User: The target is a DUF2089 domain-containing protein from Planctomycetota, possibly just one domain of it.

Target sequence: MDKTQTQRENWLDVLSEEDSAFLKRFLLASGSLKQLAKEYDVSYPTVRARLDRLIEKVQSYEQEHTKSEFERILLATYAEGNLSRETMKVLIRAYQNETAAE

Starting minibinder, 94 residues: SLSAAEYVQKGLDIVLKFRATGNKDEEAEKKADKEARKYFEKGIATNDPAIVAVILKFAEEHLRPDEYAEGEEATEEDEKRFEKRMKEHAKESQ

Folding the sequences together gives this model.
Amino acid sequence: MDKTQTQRENWLDVLSEEDSAFLKRFLLASGSLKQLAKEYDVSYPTVRARLDRLIEKVQSYEQEHTKSEFERILLATYAEGNLSRETMKVLIRAYQNETAAE
Amino acid sequence: SLSAAEYVQKGLDIVLKFRATGNKDEEAEKKADKEARKYFEKGIATNDPAIVAVILKFAEEHLRPDEYAEGEEATEEDEKRFEKRMKEHAKESQ
Repeated sequence: MDKTQTQRENWLDVLSEEDSAFLKRFLLASGSLKQLAKEYDVSYPTVRARLDRLIEKVQSYEQEHTKSEFERILLATYAEGNLSRETMKVLIRAYQNETAAE
Repeated sequence: SLSAAEYVQKGLDIVLKFRATGNKDEEAEKKADKEARKYFEKGIATNDPAIVAVILKFAEEHLRPDEYAEGEEATEEDEKRFEKRMKEHAKESQ
């Protein structure tokens, strides 16, 4: 399975149906928030704030939840007390370096 | 045939190409938007969530600072109405 596809599926867990519909309407408006504000019958700052929050939400999710299954297992093993913090960091860095070279 | 993400990107390329011309003619802009919308609709029709990443990247990189009437504010009434409208539109998209 492609890592890119798996990552997209994971952070779609934080988007509601309303959020997805909003982004599709944003696209259909050719990226015009003024047009989108008219369609939703709300002020421009309201629509702009919602878009900014969605971007931040996805960015925060990607930073915290793009971890591989391997990384998640290492963190859990550390939390259980069966792995030292320094050993965990070495293994995570080695894993990330190896996958980044691909 | 094109993936959903490729369809969406083709429409965005049309929008961005028109913006790069600096052309202010409203009819020319409407024509470009209408052409782009055909591609957007094809990408959306596949129901592939991959388009979300493409949309957000576009928003991050190309969202224009629009000038607005000063003093326009987000109010609690606007936010309540917005939430209601978003639920209505989500149902219509299904």

What is the site like?

Model: It is mostly helical. The binder's first three helices cover a hydrophobic patch around target Leu23, Phe26, Leu27 and Leu28. A long binder loop follows target Ser43 to Pro45, and helix 4 rests on target Phe22, Tyr40 and Val42. Every structure and binding effect described here is computed, not measured.

User: The first step is Phe40Glu, replacing a helix 2 ring that lies against target Leu27 and Leu28. Is predicted binding stronger or weaker?

Model: Far weaker, so the starting design remains the running best. The variant cannot be placed reliably, leaving its contacts unknown. A charge beside two leucines is probably costly.

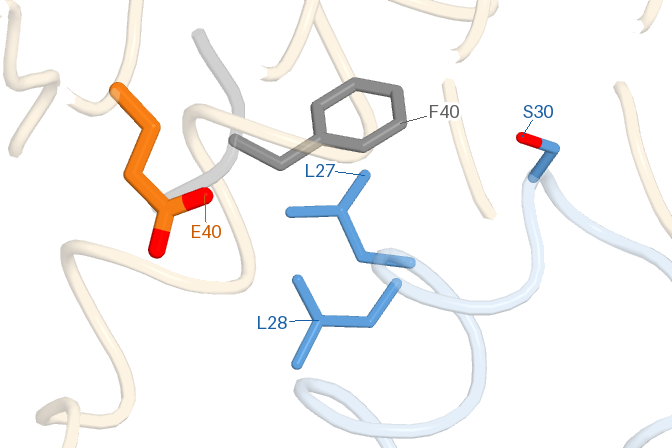
Phe40Glu near target Leu27 and Leu28, with the old side chain gray, the new one orange and target residues blue. These views use one predicted model apiece and draw its polar contacts as dashes; the text goes by what most predictions agree on, which may be fewer bonds.

User: Next come Asp33Asn, Ala53Trp and Lys87Tyr. The old residues contact target Ser30, Trp11 and Glu18, respectively. Is binding lost?

Model: No, a gain is predicted, and all three carry forward. Binder Asn33 keeps the hydrogen bond to target Ser30, Trp53 spreads across target Trp11, Val58 and Glu62, and Tyr87 grazes target Glu18. The tryptophan may bury more surface, but no mutation can be credited alone.

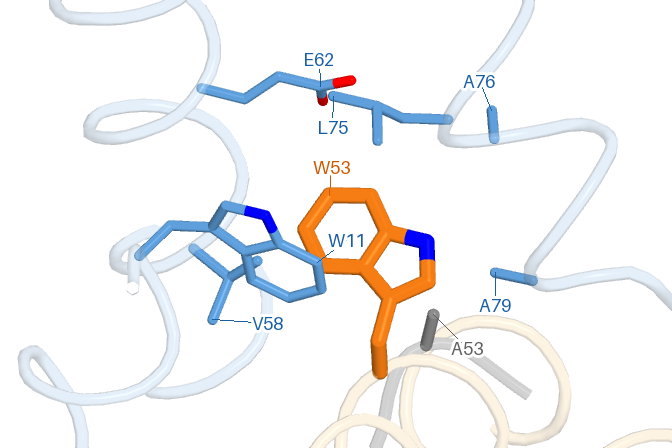
Ala53Trp with target Trp11, Val58 and Glu62.

User: Binder Val52, in helix 3, touches target Leu15, Ser20 and Leu23. What does Val52Phe predict for target engagement?

Model: Probably stronger engagement, and it joins the running best. The ring keeps those neighbors and reaches target Lys24, plausibly filling the space more completely.

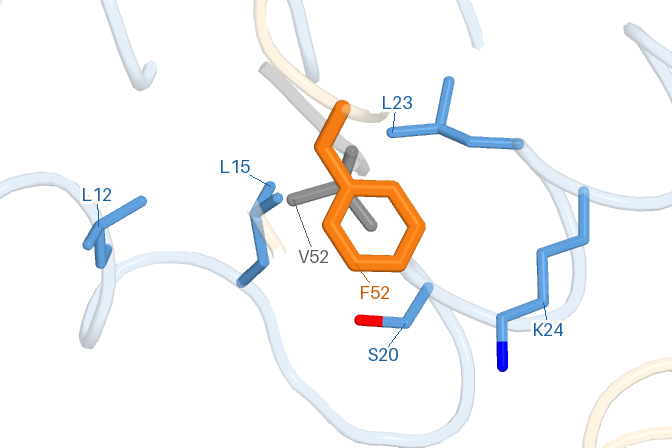
Val52Phe among target Leu15, Ser20, Leu23 and Lys24.

User: Binder Asp66 touches target Tyr44, Asp78 hydrogen-bonds to target Ser43, and Ala90 meets target Glu17 and Glu18. Is binding gained or reduced with Asp66Glu, Asp78Asn and Ala90Pro?

Model: Neither; the prediction is about level, and they are not kept. All three positions lose those contacts, though new ones elsewhere may compensate.

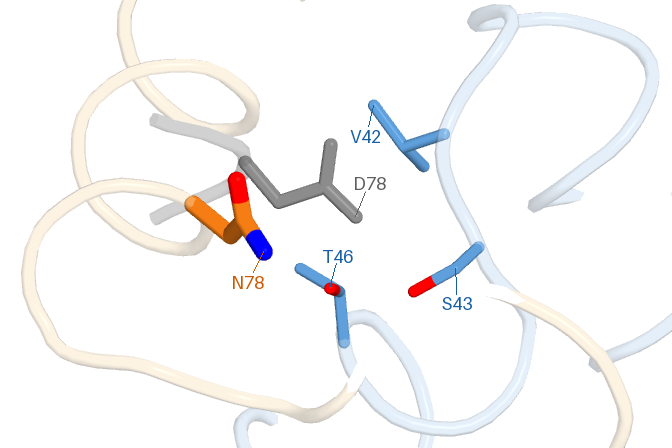
Asp78Asn beside target Val42, Ser43 and Thr46.

User: Phe52Leu replaces the ring lying against target Leu15, Ser20, Leu23 and Lys24. Stronger or weaker?

Model: Neither; computed binding is about equal, so phenylalanine stays. Leucine reaches the same residues and seems to supply enough hydrophobic bulk in this design.

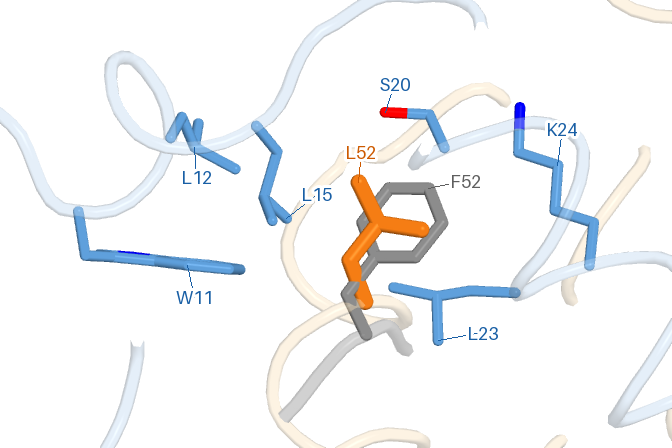
Phe52Leu among target Leu15, Ser20, Leu23 and Lys24.

User: Binder Glu83, in helix 4, only brushes target Arg50. Is binding lost with Glu83Asp?

Model: No, it is predicted to be preserved. The shorter acid forms a salt bridge with that arginine, yet brings no clear benefit and is not adopted. Surface salt bridges often add little because water competes for both charges.

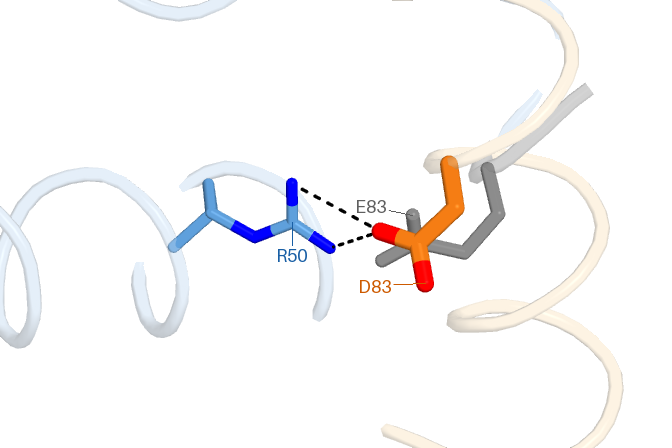
Glu83Asp next to target Arg50.

User: In the long loop, binder Ala69 has no lasting partner, while Ala74 touches target Thr46. Predict the consequence of Ala69Met with Ala74Glu.

Model: Probably no change in engagement, so both alanines stay. The methionine reaches target Lys34 and the glutamate meets target Pro45, contacts perhaps too exposed to matter.

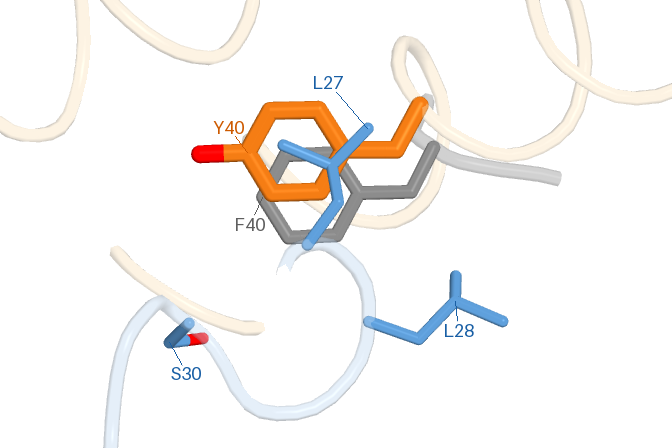
Wait.That pair belongs one step later, after a step that starts from the same running best.

User: That step is Phe40Tyr, Asp48His and Ala50Lys. The old ring touches target Leu27 and Leu28, and the other two skim target Tyr78. Is binding gained or reduced?

Model: Reduced, by prediction, so they are dropped. The new tyrosine still meets both leucines, while the others have no stable contact. Its hydroxyl may suit this patch poorly, but the step cannot separate the mutations. Ala69Met with Ala74Glu then follows, as described.

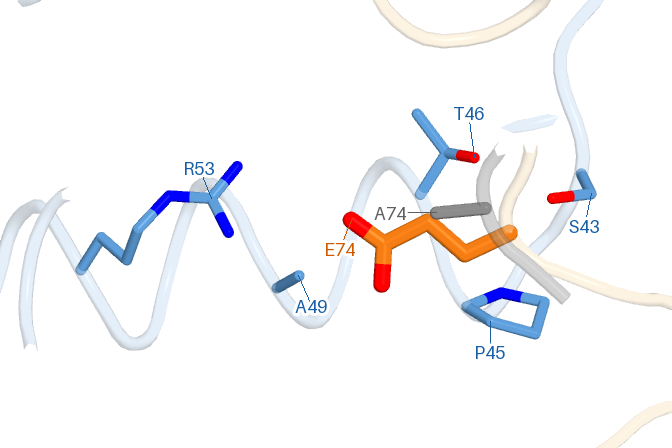
Ala74Glu near target Pro45 and Thr46.

User: Binder Glu60 touches target Ile55 and hydrogen-bonds to target Gln59, while Arg81 bonds to the backbone of target Asp41. Stronger or weaker with Glu60Asp and Arg81Phe?

Model: Stronger in the model, and both enter the running best. The aspartate hardly reaches the old partners, while the phenylalanine settles against target Val42. Covering that nonpolar side chain may be worth more than the lost hydrogen bonds.

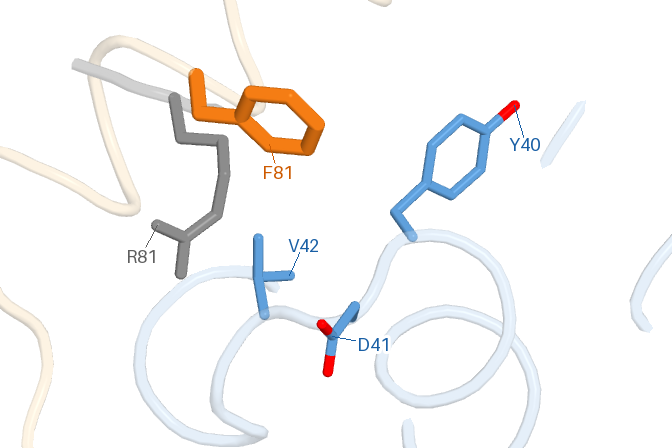
Arg81Phe with target Tyr40, Asp41 and Val42.

User: Binder Asp60 now grazes target Ile55 and Gln59, and Arg85 lies against target Tyr40. Is binding lost with Asp60Glu and Arg85Leu?

Model: No, it is expected to hold about level, and neither is kept. The glutamate regains target Ile55 and the leucine retains target Tyr40. Acid length at binder position 60 seems to matter little.

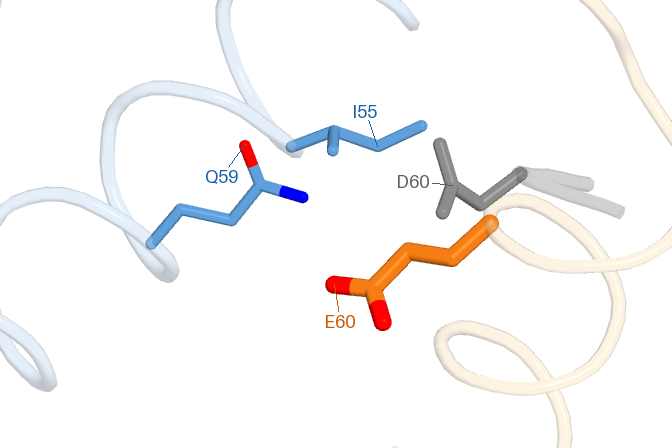
Asp60Glu near target Ile55 and Gln59.

User: Binder Tyr68 rests on target Tyr44, and Asp78 contacts target Val42, Thr46 and the Ser43 backbone. What is predicted for Tyr68Asp with Asp78Leu?

Model: Probably far weaker engagement, so both are discarded. The binder shifts, and neither new residue holds a contact. Losing the ring packing, the hydrogen bond or both could be responsible.

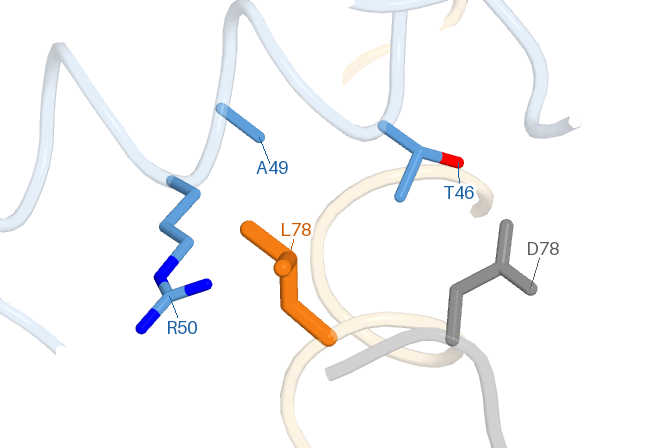
Asp78Leu with target Thr46, Ala49 and Arg50.

User: Is binding gained or reduced with Arg85Leu alone, where the arginine meets target Tyr40?

Model: Neither; predicted binding is essentially unchanged, and arginine stays. Leucine touches the same ring, suggesting that either side chain's carbons can serve.

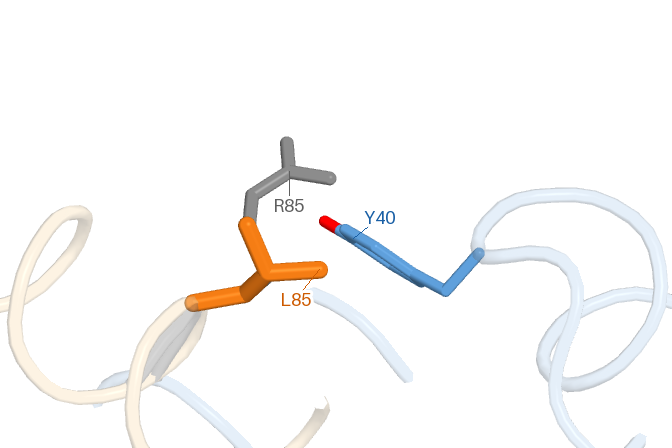
Arg85Leu beside target Tyr40.

User: Binder Phe40 currently touches target Leu27. Is Phe40Tyr by itself stronger or weaker?

Model: Weaker in the prediction, so it is dropped. Tyrosine adds contact with target Leu28 and a hydrogen bond to target Ser30, but binder Arg19 and Phe58 lose target Gly31. Accommodating the hydroxyl may disturb its neighbors.

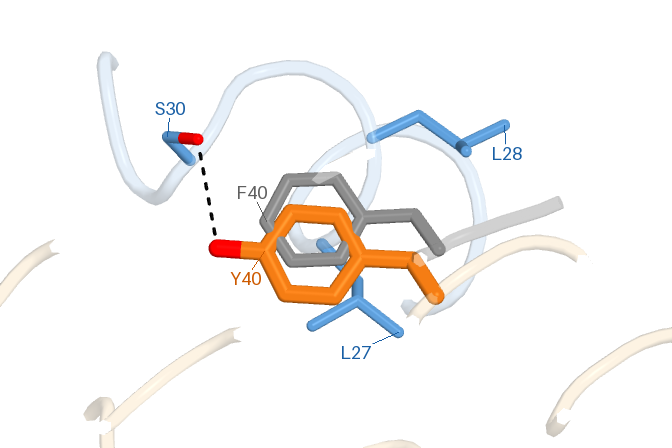
Phe40Tyr with target Leu27, Leu28 and Ser30.

User: Binder Phe52 still meets target Leu15, Ser20, Leu23 and Lys24. Is binding lost with Phe52Leu on this running best?

Model: Yes, modelled binding declines, and phenylalanine remains. Leucine gains target Leu12 but misses target Lys24. The same swap is neutral earlier, when it keeps that lysine, so the smaller residue's fit may depend on the surrounding design.

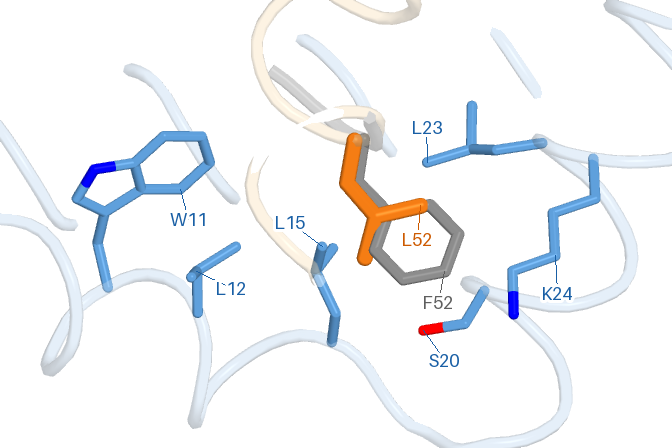
Phe52Leu among target Leu12, Leu15, Leu23 and Lys24.

User: Binder Glu72, in the loop, touches target Ser43 and Pro45 and hydrogen-bonds to the target Tyr44 backbone. Predict the effect of Glu72Arg.

Model: Probably no change in engagement, and it is not kept. Arginine forms a salt bridge and backbone hydrogen bond with target Asp41, apparently an even trade.

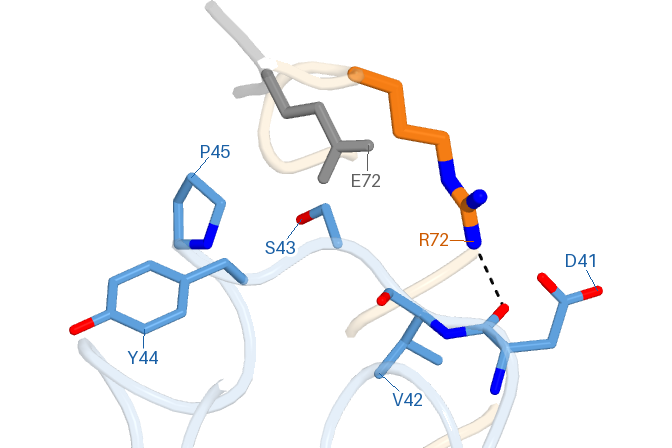
Glu72Arg along target Asp41 to Pro45.

User: Binder Asp60 skims target Ile55 and Gln59, and Tyr68 meets target Tyr44. Is binding gained or reduced with Asp60Pro and Tyr68His?

Model: Greatly reduced, as computed, so neither carries forward. Proline touches target Ile55, while histidine only brushes target Tyr44 and Arg48. Proline could distort helix 3, and the smaller ring could loosen the loop.

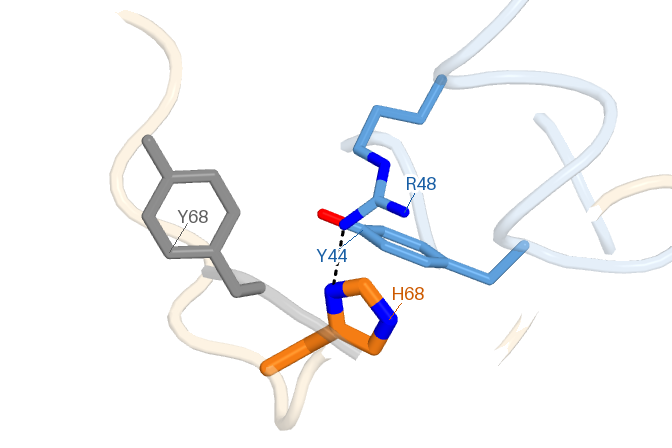
Tyr68His near target Tyr44 and Arg48.

User: Binder Phe40 meets target Leu27, and Phe58 covers target Phe26 and Gly31. Stronger or weaker with Phe40Ile and Phe58Ile?

Model: Predicted binding is far weaker, and both rings stay. Binder Ile40 retains target Leu27, but binder Ile58 has no lasting contact. The shorter, branched side chains probably cannot fill the same space, though their shares of the loss are unknown.

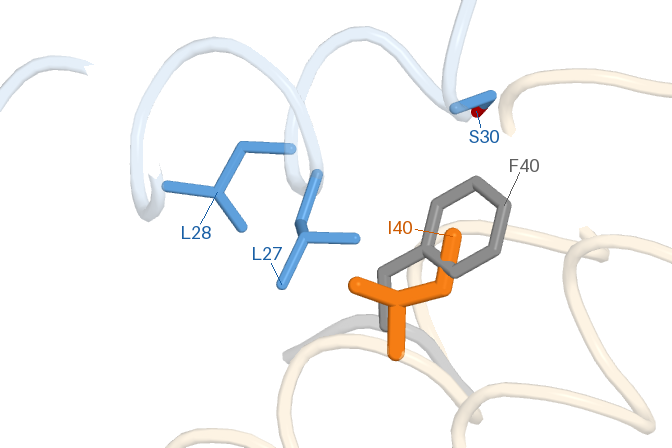
Phe40Ile beside target Leu27, Leu28 and Ser30.

User: Binder Glu73 hydrogen-bonds through its backbone to target Ser43, and Phe81 covers target Val42. Is binding lost with Glu73Asp and Phe81Arg?

Model: Yes, a decline is predicted, so both are dropped. Aspartate keeps the backbone bond, while arginine returns to the target Asp41 backbone. That points toward the lost ring, without isolating it.

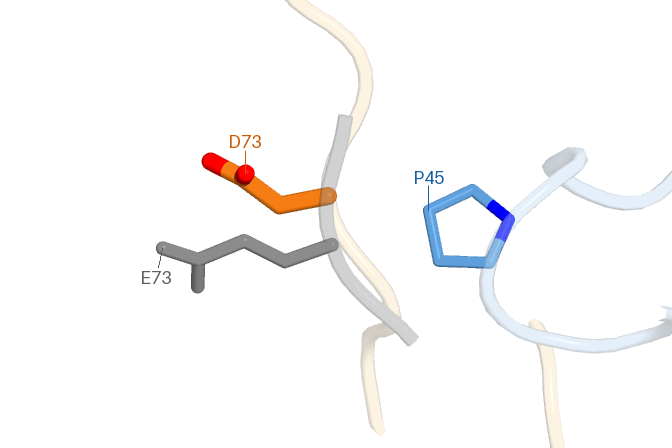
Glu73Asp near target Pro45.

User: Which design is best overall?

Model: The one carrying Asp33Asn, Val52Phe, Ala53Trp, Glu60Asp, Arg81Phe and Lys87Tyr. It is predicted to bind far better than the start, with a confidently modelled interface.

Final sequence: SLSAAEYVQKGLDIVLKFRATGNKDEEAEKKANKEARKYFEKGIATNDPAIFWVILKFADEHLRPDEYAEGEEATEEDEKFFEKRMYEHAKESQ

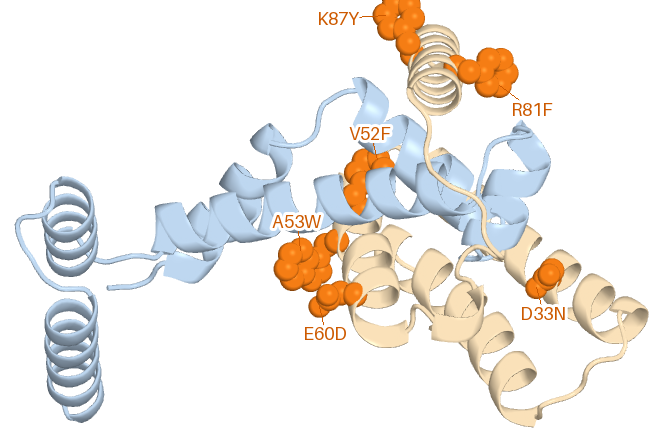
The final complex, with the target pale blue, the binder pale orange and side chains that differ from the start as orange spheres.

User: What does this target want from a binder?

Model: The predictions favor large nonpolar side chains on its helical face: binder Phe40 on target Leu27, Phe58 on target Phe26, and Phe52 between target Leu15 and Lys24. Binder Trp53 on target Trp11 and Phe81 on target Val42 also look useful, though, like binder Phe58, they are tested only in combinations.

Along the target's loop, they favor keeping binder Tyr68 against target Tyr44, since both steps replacing it fare far worse, each with a second mutation. Binder positions 72, 83 and 85 tolerate the alternatives tried, and new salt bridges bring no clear gain. The predictions argue against a charge or hydroxyl at binder position 40, against shrinking the interface's aromatic residues and, less certainly, against proline in helix 3 or leucine at binder position 78.